A lone tryptophan sat among the strand and loop residues of our site, in company with small hydrophobic side chains and several acidic ones. The target was a DUF1344 domain-containing protein from unclassified Candidatus Rokubacteria, and the binder was a nanobody of 126 residues.

Here is the target sequence, which may be one domain of the protein: MKKKAIGMAVALLLVFAVGRARAEEIQGKIKSLDTTDRVFALEDGTQIWVAEGLSMGTLKEGASVKASYEERDGRKVATSIEVK

And here is the starting nanobody: QVQLQESGGGLVQPGSSLRLSCAASGFNVSVRYLHWVRQAPGKGPEWVSIISPFGNTTNYATSVKGRFSISRDNPSKTLYLQMNSLRPEDSAVYYCARGWGFSSSPDEYLLSVDYRGQGTQVTVSS

Predicted structure:
């Protein structure tokens, strides 16, 4: 279902005790974007890489997004992105 | 073509200060983690410092903590390293480097580097 607010302390303590191995969600406004390297940064400084094959065509600075991501080699890699 | 060009190195006396600059181009600087890495003659590379895309998170090797300060100016695409209270053991070629993601493991900082510049020589000697 929906996870409107990310990072509630309760969810972190109980659900994520073994780490965030599976896809996680994050929401935020894109502050900076590099379509060549397939990476963007949200206003809070979080860096998100965009998986191969996933479209970046609707992504731009100022856009509000909800992204599902996985950790890969120390990077947060989005596997789906919804522009609000 | 990604470019990172360091400057500001030189020969200084112990206790001196020096400020290094790195001009970046060919990529969107403001989305990337940036690093300083140094290498002394006959030694392997040593990670020095990391700064997050907007400068709000920094970290330092214990050997320089309290003496060095990393900063960045995204509009000018420039990374800086302010080095205070310099010691002979700080002598090295200093490299500006681009990497991916922030890691909690110092060993992974060097592995995360995907590009580095040509370096600038810093020599601390009386």
């Amino acid at each position: 279902m929906k996870k409107k607010a990310i990072g509630m302390a309760v969810a972190l303590l109980l659900v994520f005790a073994v780490g965030r191995a599976r896809a996680e969600e994050i929401q935020g406004k894109i502050k900076s974007l590099d379509t060549t390297d397939r990476v963007f940064a949200l206003e809070d400084g979080t860096q998100i890489w965009v998986a191969e094959g996933l479209s970046m065509g609707t992504l731009k600075e100022g856009a509000s997004v909800k992204a599902s991501y996985e950790e890969r080699d120390g990077r947060k890699v989005a596997t789906s992105i919804e522009v609000k | 073509q990604v470019q990172l060009q360091e400057s500001g190195g030189g020969l200084v006396q112990p206790g001196s200060s020096l400020r290094l600059s790195c001009a970046a181009s060919g990529f969107n600087v403001s989305v990337r983690y940036l690093h300083w890495v140094r290498q002394a003659p006959g030694k392997g590379p040593e990670w020095v410092s990391i700064i997050s895309p907007f400068g709000n998170t920094t970290n330092y090797a214990t050997s320089v903590k309290g003496r060095f300060s990393i900063s960045r100016d995204n509009p000018s695409k420039t990374l800086y390293l302010q080095m205070n209270s310099l010691r002979p053991e700080d002598s090295a070629v200093y490299y500006c480097a681009r990497g991916w993601g922030f890691s909690s493991s110092p060993d992974e900082y060097l592995l995360s580097v995907d590009y580095r510049g040509q370096g600038t020589q810093v020599t601390v000697s009386s």

Every structure and binding outcome I describe was predicted by computer, and none was measured. Numbering is sequential along each chain and follows no antibody scheme.

The starting design, our first lead, leaned heavily on CDR1. Its N28 and S30 hydrogen-bonded to target S32, its V31 rested on a largely hydrophobic patch, and its Y33 lay against target Q47. Binder R32, along with R98 from CDR3, paired with target D37, while binder R32 and W100 both touched that tryptophan, target W49. From CDR2, F54 covered target K31, A41 and G45.

## Round 1: R32Y and W100P

In the R32Y/W100P variant, predicted recognition of the target was far poorer. In the current lead, R32 formed a salt bridge with target D37, and W100 lay against target W49 and R75. The variant could not be placed reliably. Proline removes a broad aromatic surface and constrains the backbone, which may have disturbed CDR3, but this round could not separate the two mutations.

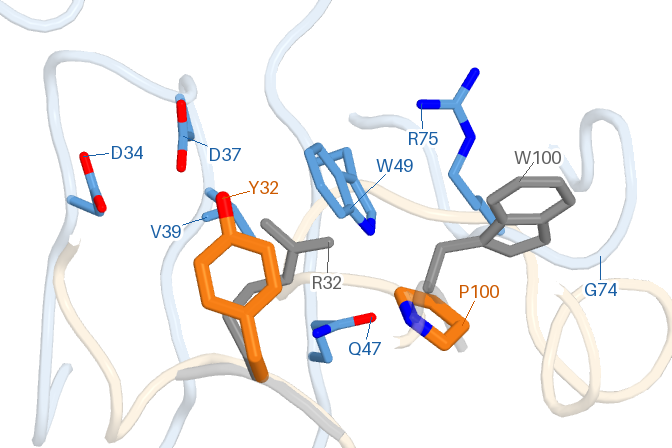
W100P and R32Y are overlaid on the lead's pose near target D37, W49 and R75, with old side chains gray, new ones orange and target residues blue. Dashes in these pictures mark polar contacts in a single prediction; some don't hold up in repeat predictions, and the text doesn't count them.

## Round 2: R98K and W100Y

Carrying R98K and W100Y, the binder was expected to attach far less firmly, and no dependable pose emerged. Both CDR3 changes were conservative. Still, lysine lacks the forked end that arginine offered target D37, and tyrosine has less ring surface for target W49 and R75, so charge and aromatic character alone may have been insufficient.

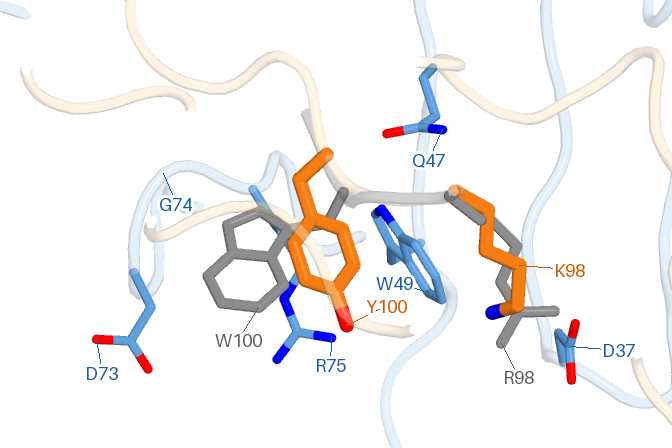
R98K and W100Y are overlaid on the lead's pose near target D37, W49 and R75.

## Round 3: N28S and S30A

Variant N28S/S30A was computed to be strongly affinity-lowering. Binder N28 had hydrogen-bonded to target S32 and the backbone of L33, with binder S30 also bonding to S32. Serine has a shorter reach than asparagine and alanine has no hydroxyl, so this CDR1 network plausibly came apart, though the variant's position was uncertain.

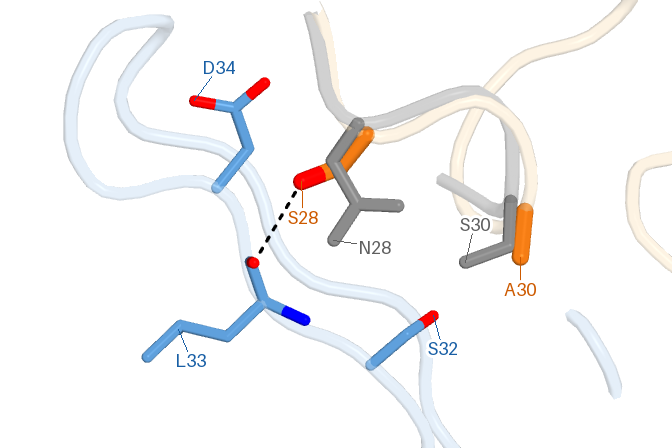
N28S and S30A appear beside target S32, L33 and D34.

## Round 4: V31R and R32S

V31R with R32S greatly weakened predicted binding and left no clear pose. Binder V31 had nestled against target S32, L33, V39 and F40, a patch that seems ill suited to a long, charged arginine. Next door, serine could not reproduce the salt bridge to target D37.

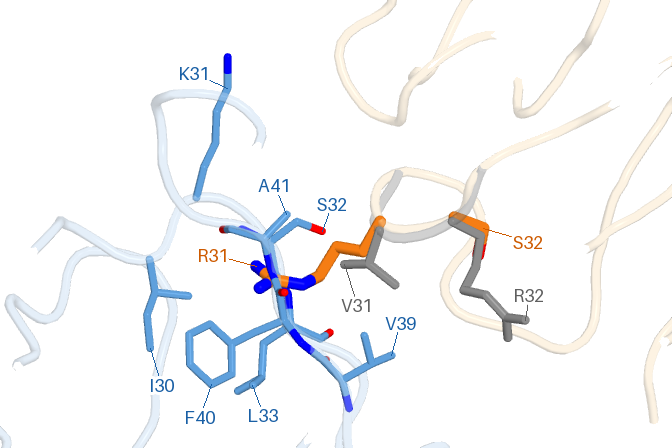
V31R and R32S are overlaid on the lead's pose near target S32, L33, V39 and F40.

## Round 5: V31W and R32M

Versus the current lead, V31W/R32M was predicted to bind far worse, with no trustworthy placement. Tryptophan is hydrophobic but may have been too bulky for the valine's niche. Methionine kept much of arginine's length while offering no charge to target D37.

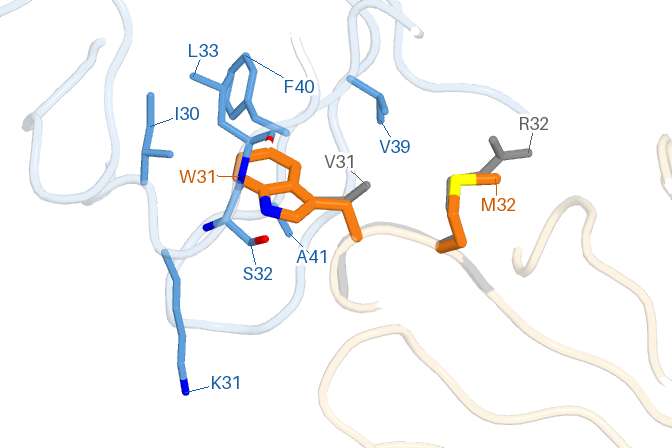
V31W and R32M are overlaid on the lead's pose near target L33, V39 and F40.

## Round 6: N28Y and P53H

Here N28Y and P53H sharply lowered modelled binding. Tyrosine probably could not mimic the compact hydrogen bonding of binder N28. P53, in CDR2, had only grazed target G45, but replacing a proline can reshape a loop. Without a credible pose, either explanation remained open.

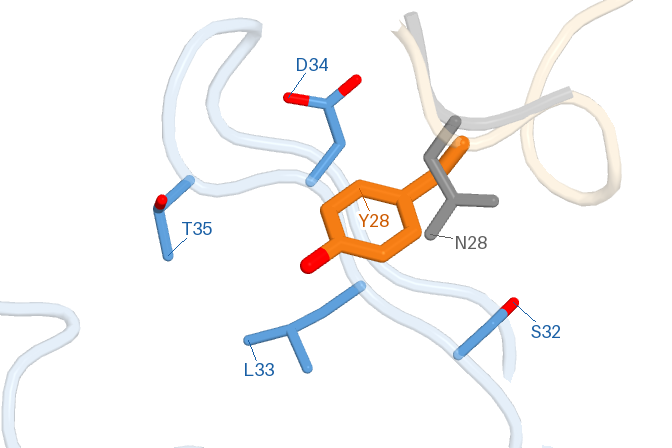
N28Y appears beside target S32, L33 and D34.

## Round 7: V31L and R98N

In the V31L/R98N variant, computed recognition was much poorer, and the binder's position was unresolved. Neutral asparagine could not replace the salt bridge from binder R98 to target D37. Leucine, longer than valine and branched differently, may also have fitted badly against target L33 and V39.

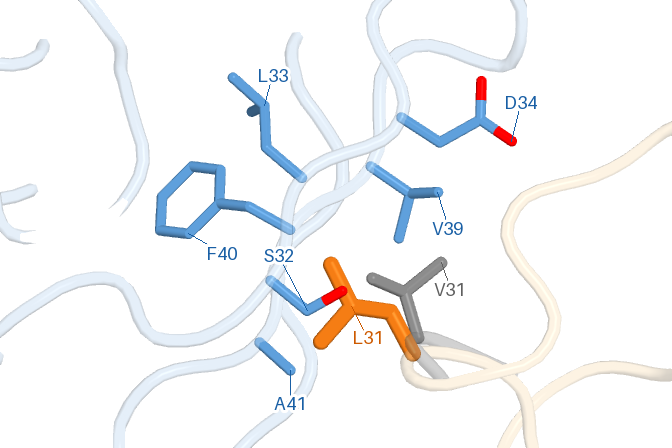
V31L is overlaid on the lead's pose near target L33, V39 and F40.

## Round 8: N28Y and W100L

With N28Y and W100L, the binder was expected to attach less firmly, again without a reliable pose. The mutations removed the amide that bonded to target S32 and L33 and the rings that met target W49 and R75. The setback was smaller than with N28Y/P53H, for reasons the contacts did not reveal.

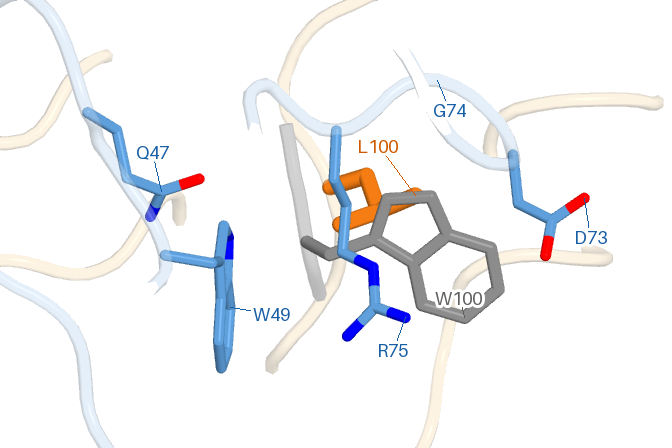
W100L is overlaid on the lead's pose near target W49, G74 and R75.

## Round 9: S30Y and P53S

Variant S30Y/P53S was predicted to be affinity-lowering. Tyrosine carries its hydroxyl much farther out than serine, perhaps too far to keep the bond to target S32. Losing the proline near target G45 might also have loosened CDR2, but the pose was too uncertain to tell.

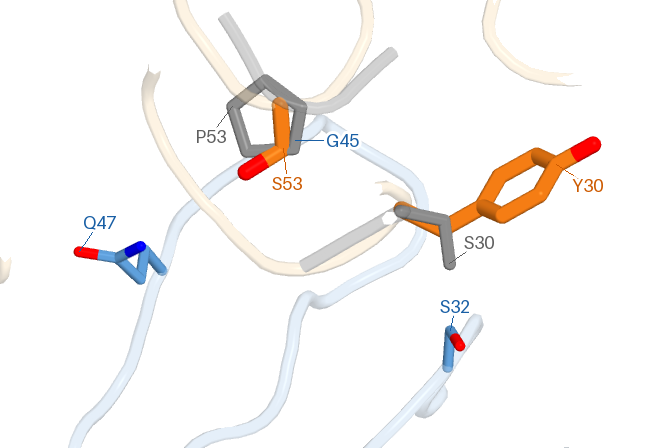
S30Y and P53S appear with target S32, G45 and Q47.

## Round 10: V31I and R32V

V31I with R32V severely weakened computed binding, leaving no convincing placement. Isoleucine adds just one carbon at the hydrophobic patch. Valine at binder position 32 was the larger chemical change, giving up the charge for target D37 and probably the reach to W49, although neither mutation was tested alone.

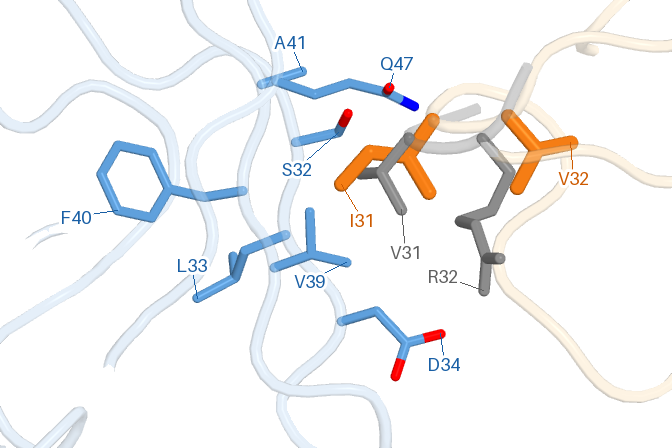
V31I and R32V appear near target L33, V39, F40 and Q47.

## Round 11: N28D and V31L

Against the current lead, N28D/V31L was modelled as binding far worse, with no settled pose. Aspartate resembles asparagine in shape, but its side chain cannot donate a hydrogen bond, and it would bring negative charge close to target D34. Leucine at binder position 31 was again a possible misfit.

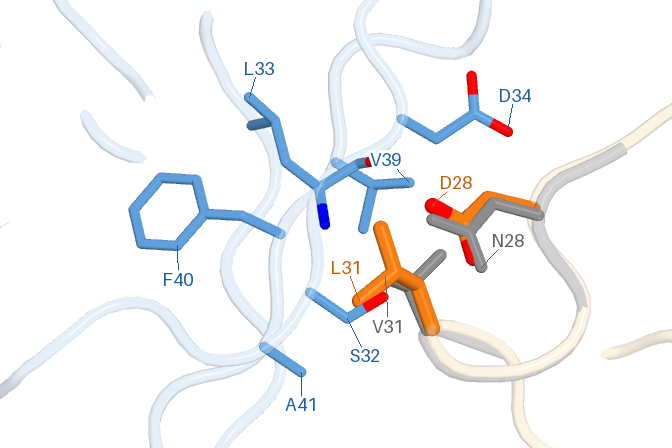
N28D and V31L are overlaid on the lead's pose near target S32, L33, D34 and V39.

## Round 12: F27M and V31K

Here F27M and V31K lowered predicted binding steeply, and the complex was poorly defined. Binder F27 had only brushed target D34 and D37, though its ring may have supported CDR1. Lysine replacing valine would put a charge on the hydrophobic patch, probably at a cost.

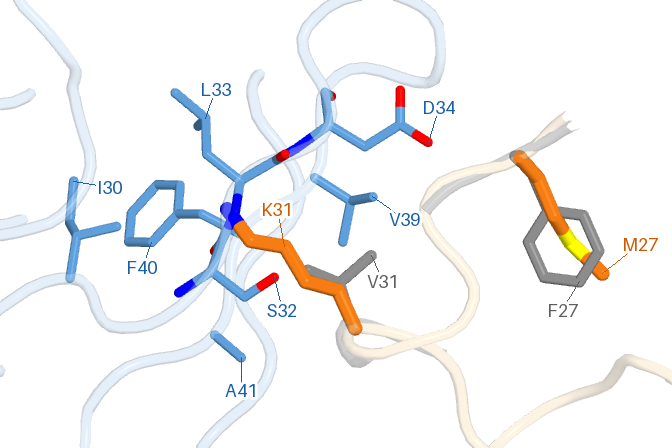
F27M and V31K are overlaid on the lead's pose near target L33, D34, V39 and F40.

## Round 13: N28I and F54D

In the N28I/F54D variant, modelled recognition was far poorer, so the starting design remained the current lead. Isoleucine has no polar group for target S32, and aspartate lacks the ring that covered target K31, A41 and G45. Either loss could explain why no reliable pose appeared.

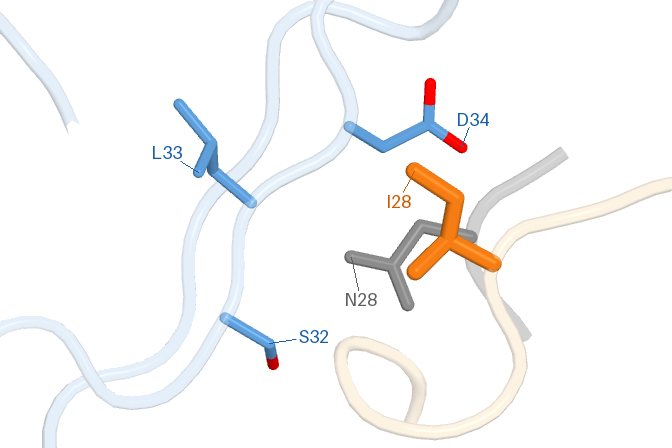
N28I appears beside target S32, L33 and D34.

## Round 14: F27Y and R32Y

Carrying F27Y and R32Y, the binder was predicted to attach far more firmly, and this variant became the current lead. Binder Y32 traded the salt bridge with target D37 for a hydrogen bond and still lay against W49. Tyrosine seems well matched to that pair, with a hydroxyl for the acid and a ring for the tryptophan. Binder Y27, like the phenylalanine before it, only skimmed target D34 and D37, while binder F54 gained contact with target S32.

The contacts pointed toward Y32, but the gain belonged to the two mutations together. Recall that R32Y also appeared in round 1, which suggests that W100P did the damage there, or that Y32 needed Y27 alongside it.

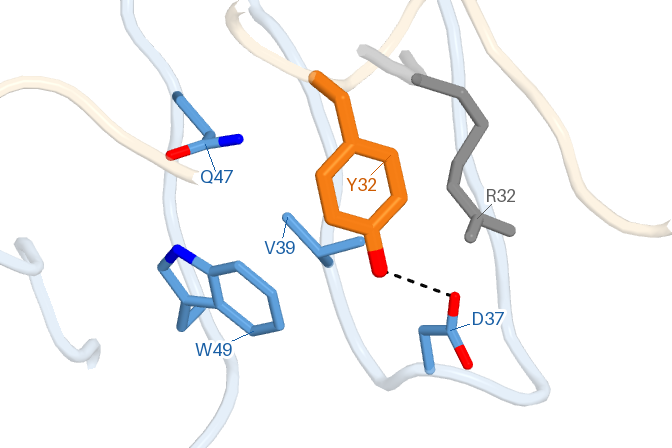
R32Y appears with target D37, V39, Q47 and W49.

## Round 15: N28K and E108Y

Variant N28K/E108Y was computed to be affinity-enhancing, and both mutations joined F27Y and R32Y in the current lead. Binder K28 gave up the hydrogen bonds to target S32 and L33, kept its backbone hydrogen bond and packing with D34, and reached target E61 to form a salt bridge.

That long, positive side chain may have supplied compensation that serine, tyrosine, aspartate and isoleucine could not, though those were tried with other partners in an earlier lead. Binder position 108, in CDR3, made no lasting target contact before or after. Removing its negative charge might nevertheless have helped near an acidic site.

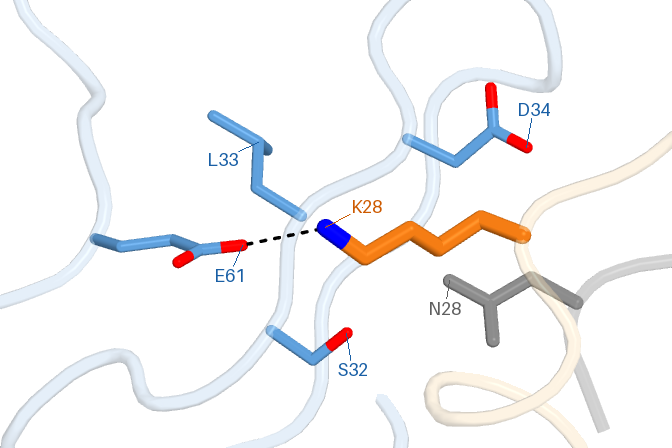
N28K appears with target S32, L33, D34 and E61.

## Round 16: S103N and L111Y

S103N with L111Y weakened predicted binding, and neither was kept. In CDR3, position 103 made only glancing contact with target E71 as either serine or asparagine, and position 111 had no persistent contact in either form. The contacts did not explain this decline.

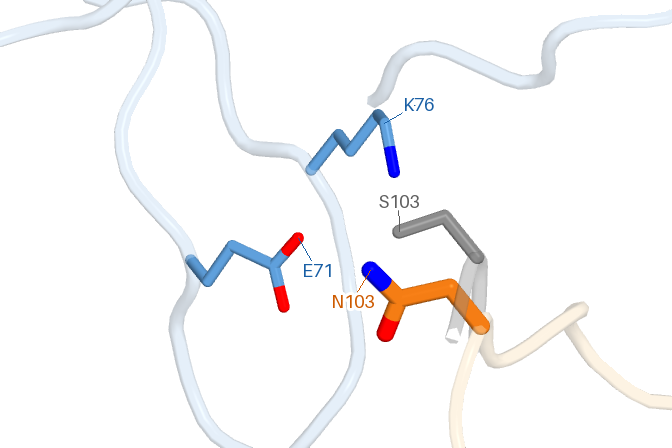
S103N appears near target E71 and K76.

## Round 17: Y32L and F54K

Versus the current lead, Y32L/F54K was expected to bind far worse and could not be placed with confidence. Leucine removed the hydroxyl that met target D37 and the ring beside W49. Lysine replaced the aromatic surface over target K31, S32, A41 and G45, and may have been repelled by that K31. Both mutations were dropped.

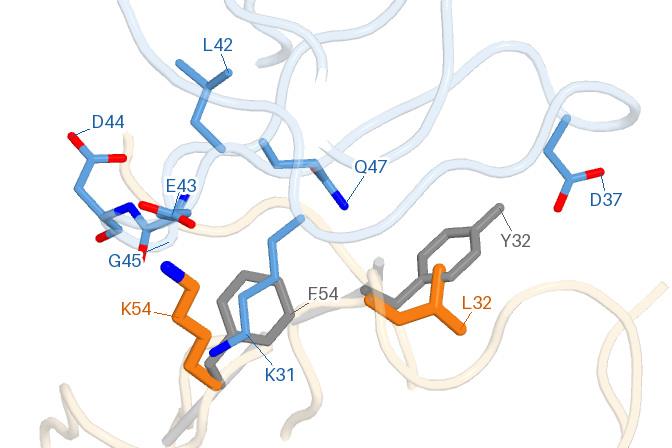
Y32L and F54K are overlaid on the lead's pose near target K31, D37, G45 and Q47.

The best design overall was therefore the one from round 15, carrying F27Y, N28K, R32Y and E108Y. It was predicted to bind far better than the start, with a confidently modelled interface.

Here is its sequence: QVQLQESGGGLVQPGSSLRLSCAASGYKVSVYYLHWVRQAPGKGPEWVSIISPFGNTTNYATSVKGRFSISRDNPSKTLYLQMNSLRPEDSAVYYCARGWGFSSSPDYYLLSVDYRGQGTQVTVSS

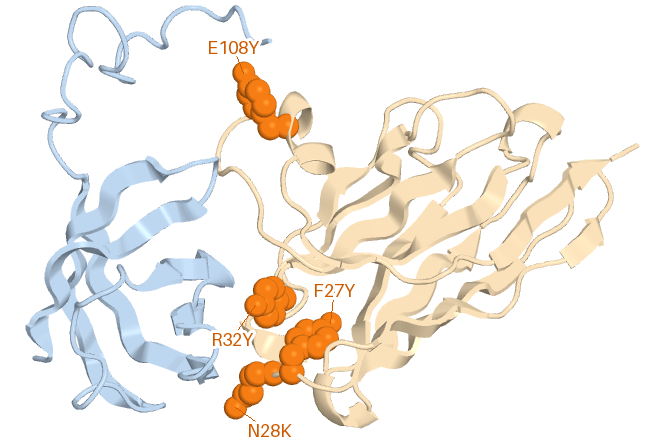
The whole final complex shows the target in pale blue and the binder in pale orange, with side chains changed from the start as orange spheres.

So what did this target want? In CDR1, the predictions favored a lysine at 28 that reached target E61, a small hydroxyl at 30 for target S32, and a compact valine at 31 against target L33 and V39. At 32 they favored tyrosine, introduced together with Y27, engaging both target D37 and W49, while binder Y33 rested on target Q47.

Beyond CDR1, they favored an aromatic F54 over target K31 and A41, an arginine at 98 for target D37, and a broad W100, which ended up against target G74 and R75. Binder P53 and F102 added packing, and N56 and the backbone of G99 added hydrogen bonds.

Because mutations always came in pairs, the warnings are inferences. The predictions disfavored variants that enlarged or charged binder position 31, left 32 unable to bond with target D37, put a charge in place of the ring at 54, replaced R98 or W100, or gave up the hydrogen bonds at 28 without gaining a new partner.